Designing an antibody Fv against a bacterial HPt domain

How does a binder grip a mostly helical surface where charges of both signs lie among histidines and small nonpolar patches? Covering a charged or polar group strips away its water, so each side chain must repay that cost with a suitable partner or a close fit. This is the problem posed by the target, a bacterial HPt domain-containing protein, of which the sequence here may be a single domain.

Target sequence: MSQEKIIVTIDKDLEDLIPGFLSNRNKEIALLQRAHAAGDFPTMQSIGHSLKGVGGGYGFDRMSELGAEIETAAKCRMIDHLKELIESYSDYLARVEIRYA

Starting antibody Fv: VH: DVQLQESGPSLVKPSQTLSLTCSVTGDSVTSTWRSWIRKFPGNRLEYMGYVDEEGGANYNPSLKSRISITRDTSKNQYYLDLNSVTTEDTATYYCANKDLDYWGQGTLVTVSA VL: DIVLTQSPATLSVTPGNSVSLSCRASQSVSFALHWYQQKSHESPRLLIKAASVRESGIPSRFSGSGSGTDFTLSINSVETEDFGMYFCQQSLRMPWTFGGGTKLEIK

Structure prediction before any mutation:
């Protein structure tokens, strides 16, 4: 069972924005979990679309990929796949370690 | 329901700017990402980039210094500008939706002296 | 960039027979792989999305399978209207990329 960190290098000029950014991402996990339990595919699709865009903007490339997967799975109503993706996203955020350069 | 239609010149000279318009009907241009794709002779497709719901753009790194994708919400149109073209930019240009499920008919642009 | 390699480049088939077209990704694209058909002088037409989900209005003789790096488009009992180019496309990672295509032609 690996507890390995996922290193994300962020422009030092963005340091002040990162705590709020990550706080919002963690709030989105609860929203995704609730939407999944309710079968609310449009909500999961919308959150996935948003993650795809904002992840890239801050240099979180893996977040952007997870966003793309969540959006695609939601559009295609792949409920079991969405459960796995939401868990992967939660694990990703728990393991991210920020390094400023 | 949703229709996309490319328009613009069919012939552009080297070193000029290639400028194309995509007219959107049946949907707001701001409702989703609006993409440009091109197909070269020999059947190679290249995703060029998009403008998003907020007017921000994302470009294929291979084109970033030369490409601009913008929109005009009052005309319900979005645009491709590709600077400093060469004969290697000869292609059929398509506009498309985010999911690439709706495409325009395509417009052949030839770059030739 | 994620490279998508399609094989074979050309596939000759007698109508009524079945074929499979391959798309291989240079790194995992998960299930974010899509298939398009393009006939001469037409725009690409989405056939299969998310590796295996048929787009509305697409005949059931088309099906897709695979995940990760290896994907297959299958056409059961090819009809004369099916001849043309077939492309795969990944939407996992920007820039989105297309495969080089497979030409399906009459034998």
């Amino acid at each position: 069972m690996s507890q390995e960190k996922i290193i994300v290098t962020i422009d030092k000029d963005l340091e002040d924005l990162i705590p709020g950014f990550l706080s919002n991402r963690n709030k989105e996990i609860a929203l995704l979990q609730r939407a999944h339990a309710a079968g609310d595919f449009p909500t999961m699709q919308s959150i996935g679309h948003s993650l795809k865009g904002v992840g890239g903007g801050y240099g979180f490339d893996r977040m952007s990929e997870l966003g793309a997967e969540i959006e695609t799975a939601a559009k295609c109503r792949m409920i079991d796949h969405l459960k796995e993706l939401i868990e992967s996203y939660s694990d990703y955020l728990a393991r991210v370690e920020i390094r400023y350069a | 329901d949703v229709q996309l239609q490319e328009s613009g010149p069919s012939l552009v000279k080297p070193s000029q700017t290639l400028s194309l318009t995509c007219s959107v009907t049946g949907d707001s241009v701001t409702s989703t990402w609006r993409s440009w794709i091109r197909k070269f002779p020999g059947n190679r497709l290249e995703y060029m980039g998009y403008v998003d719901e907020e007017g921000g753009a994302n470009y294929n790194p291979s084109l970033k210094s030369r490409i601009s994708i913008t929109r005009d919400t009052s005309k319900n149109q979005y645009y491709l500008d590709l600077n400093s073209v060469t004969t290697e930019d000869t292609a059929t240009y398509y506009c498309a939706n985010k999911d690439l499920d709706y495409w325009g008919q395509g417009t052949l642009v030839t770059v030739s002296a | 960039d994620i490279v998508l390699t399609q094989s074979p480049a050309t596939l000759s088939v007698t109508p009524g027979n079945s074929v499979s077209l391959s798309c291989r990704a240079s790194q995992s694209v998960s299930f974010a792989l899509h298939w398009y058909q393009q006939k001469s002088h037409e725009s690409p037409r989405l056939l299969i999305k998310a590796a295996s989900v048929r787009e509305s209005g697409i005949p059931s003789r088309f099906s897709g399978s695979g995940s990760g790096t290896d994907f297959t488009l299958s056409i059961n009992s090819v009809e004369t209207e099916d001849f043309g180019m077939y492309f795969c496309q990944q939407s996992l990672r920007m820039p989105w990329t297309f495969g080089g295509g497979t030409k399906l032609e009459i034998k």

Binder residues carry H: for the heavy chain or L: for the light chain, and target residues have no prefix. Numbering runs sequentially along each chain and follows no antibody scheme. Each variant is made from the running best, initially the starting design, and compared with it. All structures and outcomes here are computed predictions, with no experiment behind them.

1. What happens with H:Lys98 to Arg, in CDR-H3? Result: predicted affinity falls sharply. The lysine forms a salt bridge with Glu71 but also lies near the like charge of Lys52. Arginine keeps the positive charge and spreads it over a larger, flat group, which may be harder to accommodate here. The variant has no reliable modelled pose, so that explanation is an inference.

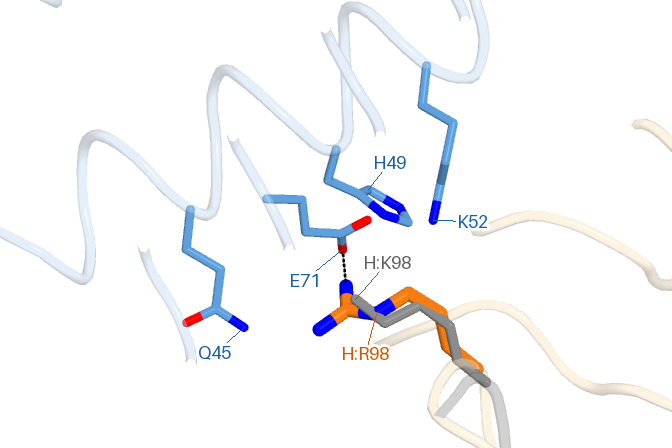
H:Lys98 to Arg, with the old side chain in gray, the new one in orange, and target Gln45, His49, Lys52 and Glu71 in blue. Only one of the repeated predictions is pictured each time, with dashes for its possible hydrogen bonds; the text goes by what most predictions agree on, which may be fewer bonds.

2. How does the substitution H:Glu53 to Val, in CDR-H2, fare? Result: there is a large fall in predicted affinity. The glutamate rests against His49 and hydrogen bonds to it. Valine is short, branched and nonpolar, with a side chain that cannot form such a bond. Losing that partner for the histidine is a plausible cause, although no dependable complex emerges to show it.

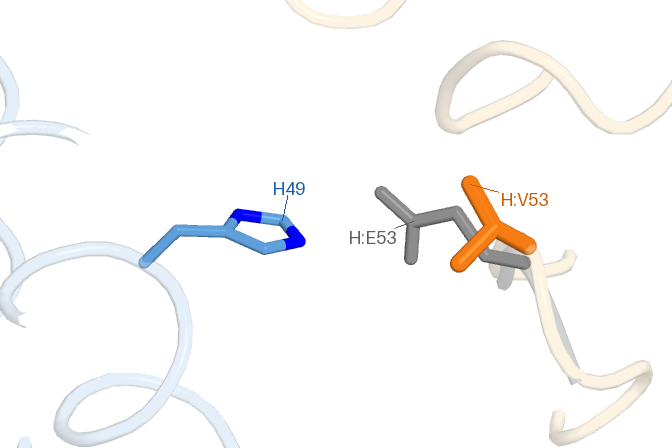
H:Glu53 to Val beside target His49, overlaid on the earlier design's pose.

3. What does H:Glu53 to Asn do? Result: predicted affinity falls steeply. Asparagine can form hydrogen bonds, but it is neutral and one carbon shorter than glutamate. Its placement relative to His49 is uncertain. Taken with the valine variant, this suggests that the histidine contact depends on glutamate's reach, its charge or both.

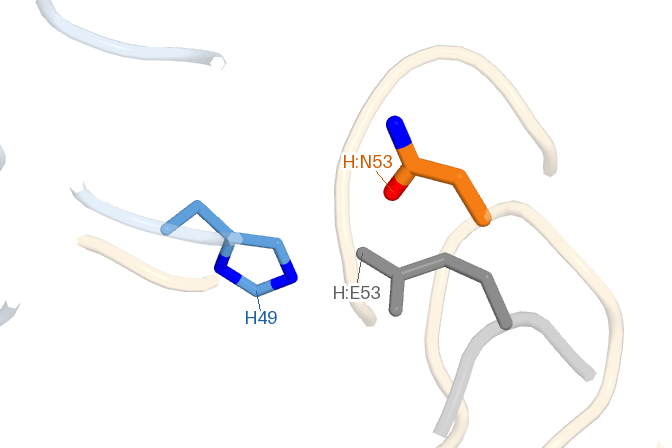
H:Glu53 to Asn, shown with target His49.

4. In CDR-L3, what follows from L:Leu92 to Phe? Result: predicted affinity falls far below that of the running best. Leucine lies against Glu65 and Glu69, a reminder that charged residues also offer hydrocarbon surface for packing. A broad, rigid ring may not fit the same space, but the variant's binding geometry is too uncertain to confirm this.

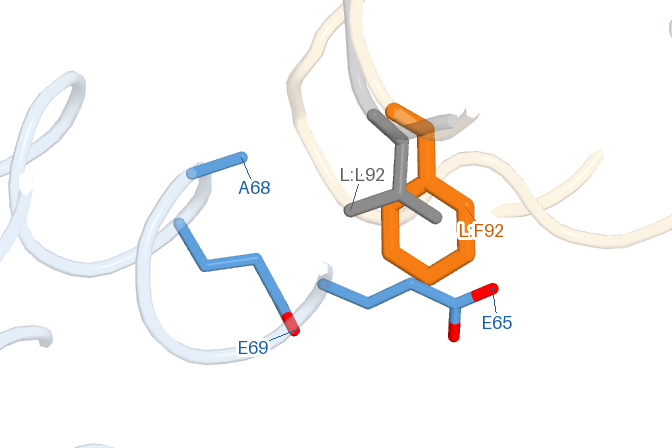
L:Leu92 to Phe near target Glu65, Ala68 and Glu69, overlaid on the earlier design's pose.

5. What is the effect of L:Ser30 to Asn, in CDR-L1? Result: predicted affinity falls heavily. The small serine sits against Glu69 and hydrogen bonds to it. Asparagine could also donate a hydrogen bond, but from a different distance and angle. With no trustworthy pose for the variant, disturbed geometry is only a likely reading.

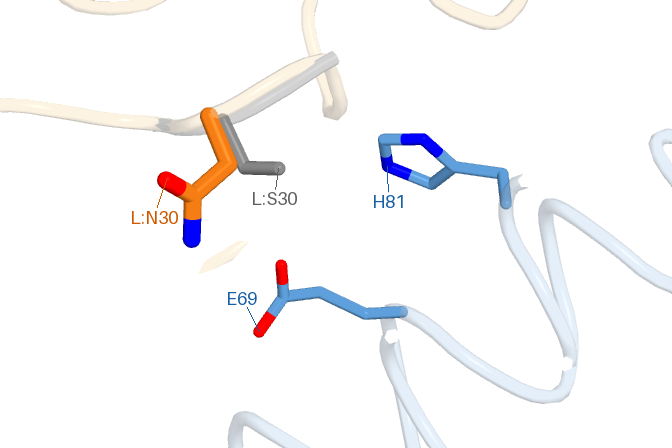
L:Ser30 to Asn with target Glu69 and His81, placed on the earlier design's pose.

6. Which way does H:Asp99 to Lys, in CDR-H3, move the prediction? Result: predicted affinity falls by a wide margin. The aspartate touches Lys75 and forms a salt bridge with it. Reversing the charge would put two positive groups together in the original arrangement. Repulsion is the natural inference, though the variant cannot be placed on the target with confidence.

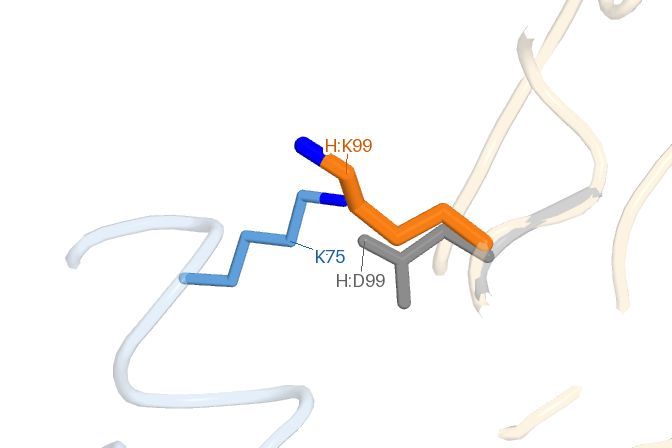
H:Asp99 to Lys beside target Lys75, superimposed on the earlier design's pose.

7. What comes of L:Phe31 to Tyr, in CDR-L1? Result: a steep fall in predicted affinity. The phenylalanine nestles among Glu69, Thr72, Ala73, Met78, His81 and Leu85. Tyrosine adds only a hydroxyl, but that group needs both room and a hydrogen-bond partner. This partly nonpolar patch may offer neither. The new contacts remain unresolved.

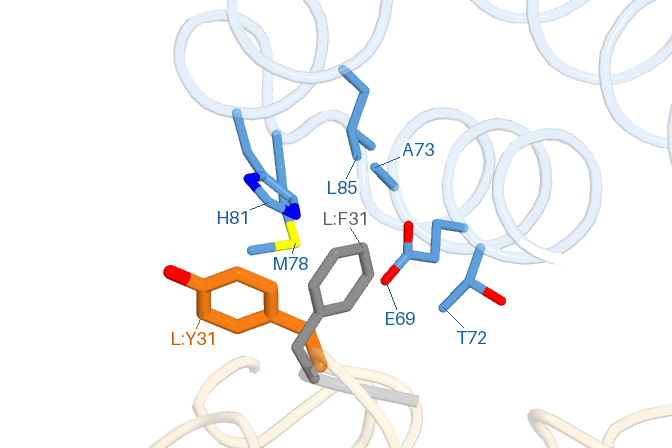
L:Phe31 to Tyr among target Glu69, Thr72, Ala73, Met78, His81 and Leu85.

8. How does the design respond to H:Glu53 to Tyr? Result: its predicted affinity falls sharply. Tyrosine could in principle stack on His49 or replace glutamate's hydrogen bond to it, yet no convincing bound arrangement appears. Valine, asparagine and tyrosine differ widely in size and polarity, and all lack a carboxylate. That points to the acidic group as the feature that suits His49.

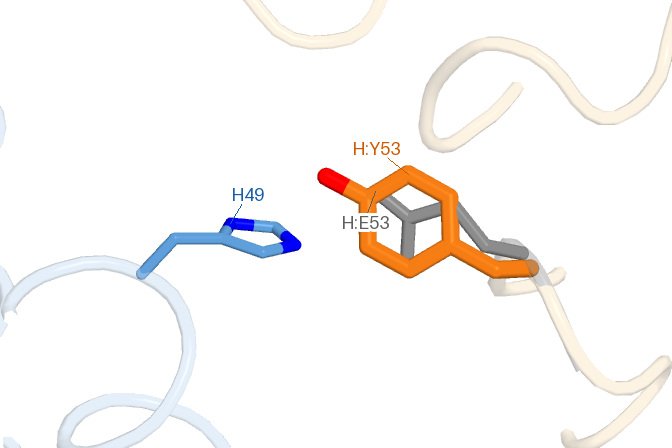
H:Glu53 to Tyr next to target His49, overlaid on the earlier design's pose.

9. What happens with L:Trp96 to Tyr, in CDR-L3? Result: predicted affinity rises, and this variant becomes the running best. Tryptophan only grazes Lys52, and tyrosine does the same. The position stays aromatic while becoming smaller, but the target contacts do not explain the gain. L:Tyr96 is carried forward.

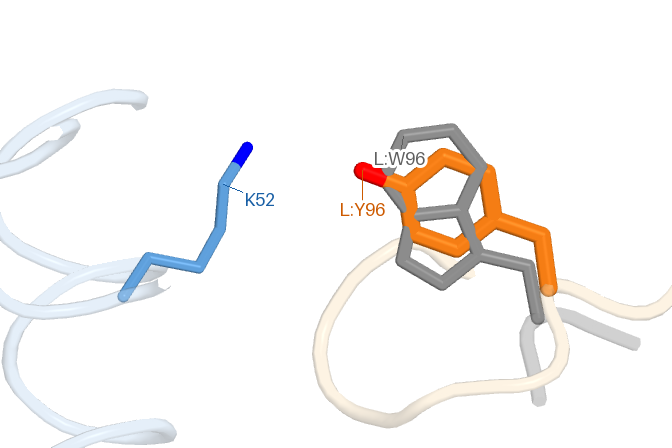
L:Trp96 to Tyr, shown with target Lys52.

10. In the same loop, what does L:Ser91 to Thr do? Result: predicted affinity falls a long way. Serine makes only glancing contact with Ala68 and Thr72, and the variant's pose is unreliable, so the contacts explain little. Threonine's extra methyl group sits close to the backbone and might crowd the interface or alter the loop.

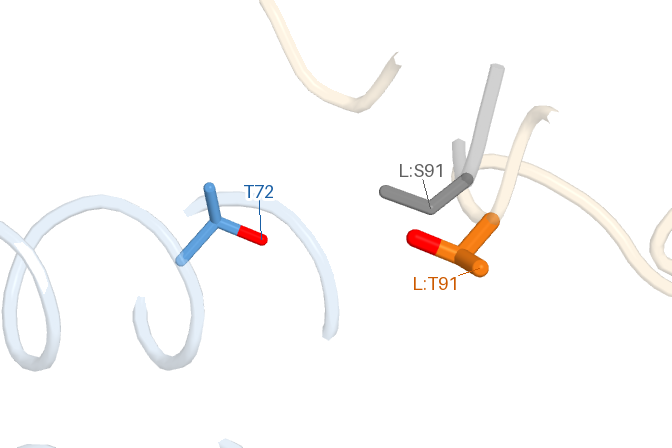
L:Ser91 to Thr beside target Thr72.

11. How does L:Phe31 to Val compare with the running best? Result: the fall in predicted affinity is large. Valine remains nonpolar, but is probably too short to span the ring's patch, from Glu69 and Thr72 to Met78 and Leu85. No firm pose is available to check this. Together with the tyrosine variant, it suggests that both size and nonpolar character matter here.

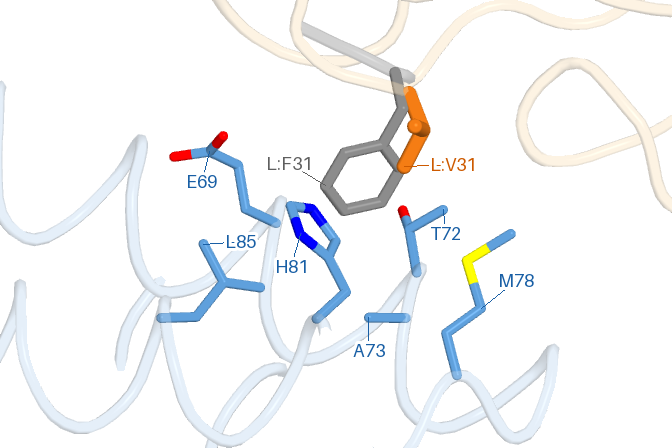
L:Phe31 to Val among target Glu69, Thr72, Ala73, Met78, His81 and Leu85.

12. What is the effect of H:Lys98 to Thr? Result: predicted affinity rises, so H:Thr98 joins L:Tyr96 in the running best. Before the substitution, the lysine lies against His49 and Glu71 and forms a salt bridge with the latter. Threonine merely brushes Lys52. Elsewhere, H:Trp33 gains packing against Gly53, while H:Asp101 loses a salt bridge with Lys75. Given the arginine outcome, a long, positive side chain here may cost more in crowding or lost hydration than its salt bridge returns.

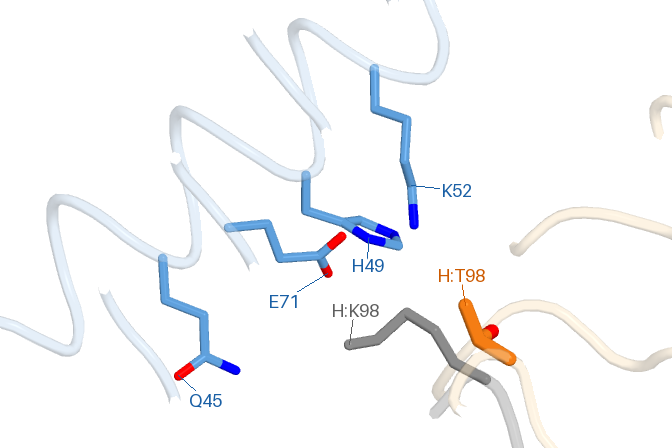
H:Lys98 to Thr with target Gln45, His49, Lys52 and Glu71.

13. What follows from L:Arg93 to Tyr, in CDR-L3? Result: predicted affinity falls sharply. Arginine forms a salt bridge with Glu65, whereas tyrosine simply lies against that residue. Contact survives but charge pairing does not, which suggests that an aromatic ring is a poor replacement for a positive group beside this glutamate.

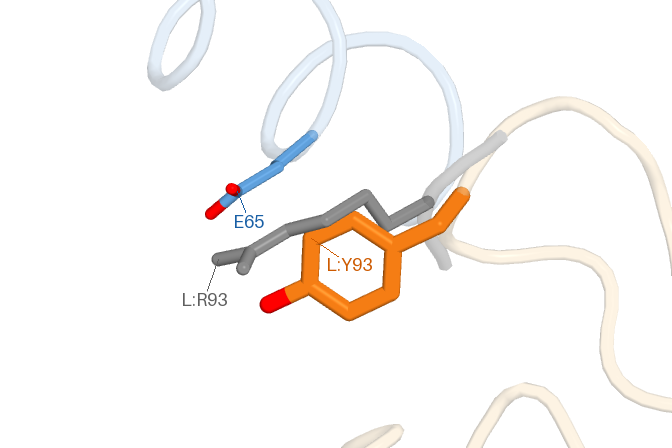
L:Arg93 to Tyr next to target Glu65.

14. How does L:Ser30 to Arg fare? Result: predicted affinity falls, and the running best stands. Arginine still lies against Glu69 and trades serine's hydrogen bond for salt bridges with Glu65 and Glu69, while L:Ala50 gains contact with Met78. However, the new side chain also approaches the like charge of Arg62. That repulsion may offset the gains, and since neutral asparagine also loses here, serine's compact size probably matters too.

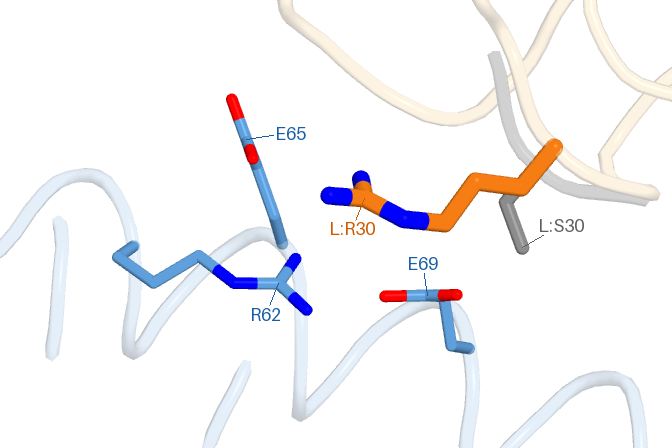
L:Ser30 to Arg with target Arg62, Glu65 and Glu69.

15. What does L:Ala32 to Leu, in CDR-L1, do? Result: a rise in predicted affinity makes this the running best, and L:Leu32 is kept. Alanine has no consistent contact with the target, whereas leucine reaches Ala68, Glu69 and Thr72. A close approach between the like charges of H:Asp99 and Glu71 also disappears. The gain plausibly comes from filling spare room against the helix with nonpolar bulk, perhaps helped by reduced repulsion.

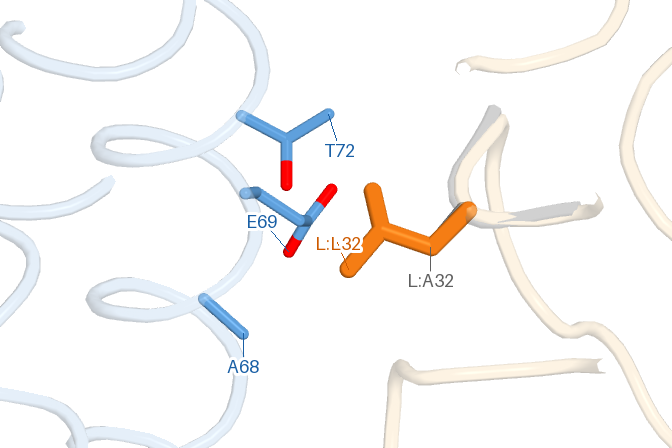
L:Ala32 to Leu beside target Ala68, Glu69 and Thr72.

16. What comes of L:Leu32 to His? Result: predicted affinity falls steeply. Leucine's packing against Ala68, Glu69 and Thr72 gives way to a complex with no well-defined arrangement. Histidine is of broadly similar size but flat and polar, so the position seems to need leucine's shape or nonpolar surface as well as its bulk.

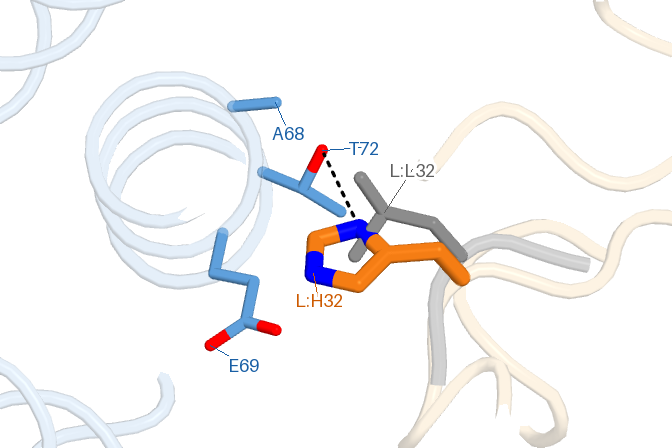
L:Leu32 to His beside target Ala68, Glu69 and Thr72.

The overall best is variant 15, which combines L:Trp96 to Tyr, H:Lys98 to Thr and L:Ala32 to Leu. Its predicted affinity is far above that of the starting design, and its interface is modelled with confidence.

Final design: VH: DVQLQESGPSLVKPSQTLSLTCSVTGDSVTSTWRSWIRKFPGNRLEYMGYVDEEGGANYNPSLKSRISITRDTSKNQYYLDLNSVTTEDTATYYCANTDLDYWGQGTLVTVSA VL: DIVLTQSPATLSVTPGNSVSLSCRASQSVSFLLHWYQQKSHESPRLLIKAASVRESGIPSRFSGSGSGTDFTLSINSVETEDFGMYFCQQSLRMPYTFGGGTKLEIK

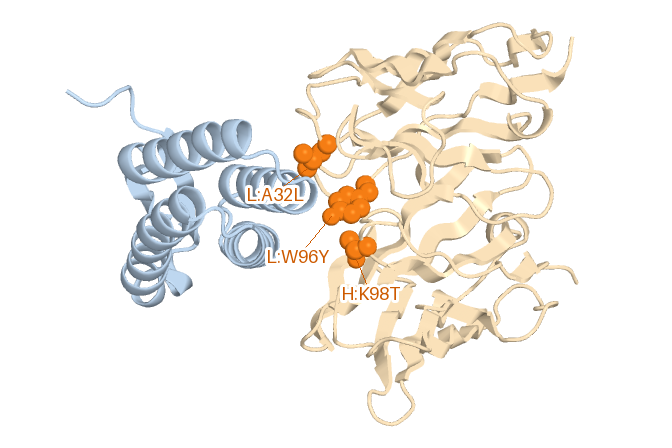
The whole final complex, with the target in pale blue, the binder in pale orange and the side chains that differ from the start as orange spheres.

What does this target want from a binder? On the light chain, the predictions favor closely fitted nonpolar side chains: L:Phe31 in the patch around Ala73, Met78 and Leu85, L:Leu32 against Ala68, Glu69 and Thr72, and L:Leu92 along Glu65 and Glu69. They also favor small serines, with L:Ser30 hydrogen bonding to Glu69 and L:Ser91 making little contact. L:Tyr96 is preferred to tryptophan for no evident reason. L:Arg93 is preferred to tyrosine, although its earlier salt bridge with Glu65 is not among the final design's contacts.

On the heavy chain, the predictions favor acidic partners, H:Glu53 for His49 and H:Asp99 for Lys75, along with the short, neutral H:Thr98. H:Trp33 hydrogen bonds to His49 and covers Lys52 and Gly53, while L:Lys49 and L:Val53 rest against Cys76, but no variant tests these binder positions.

The predictions weigh against removing those acidic partners, making the ring of L:Phe31 more polar or trading it for a short side chain, replacing the packing leucines with rings, and enlarging the two serines. Extra salt bridges are no guarantee of higher predicted affinity: on this surface of mixed charge, a side chain's fit and its neighbors appear to matter as much as the partner it reaches.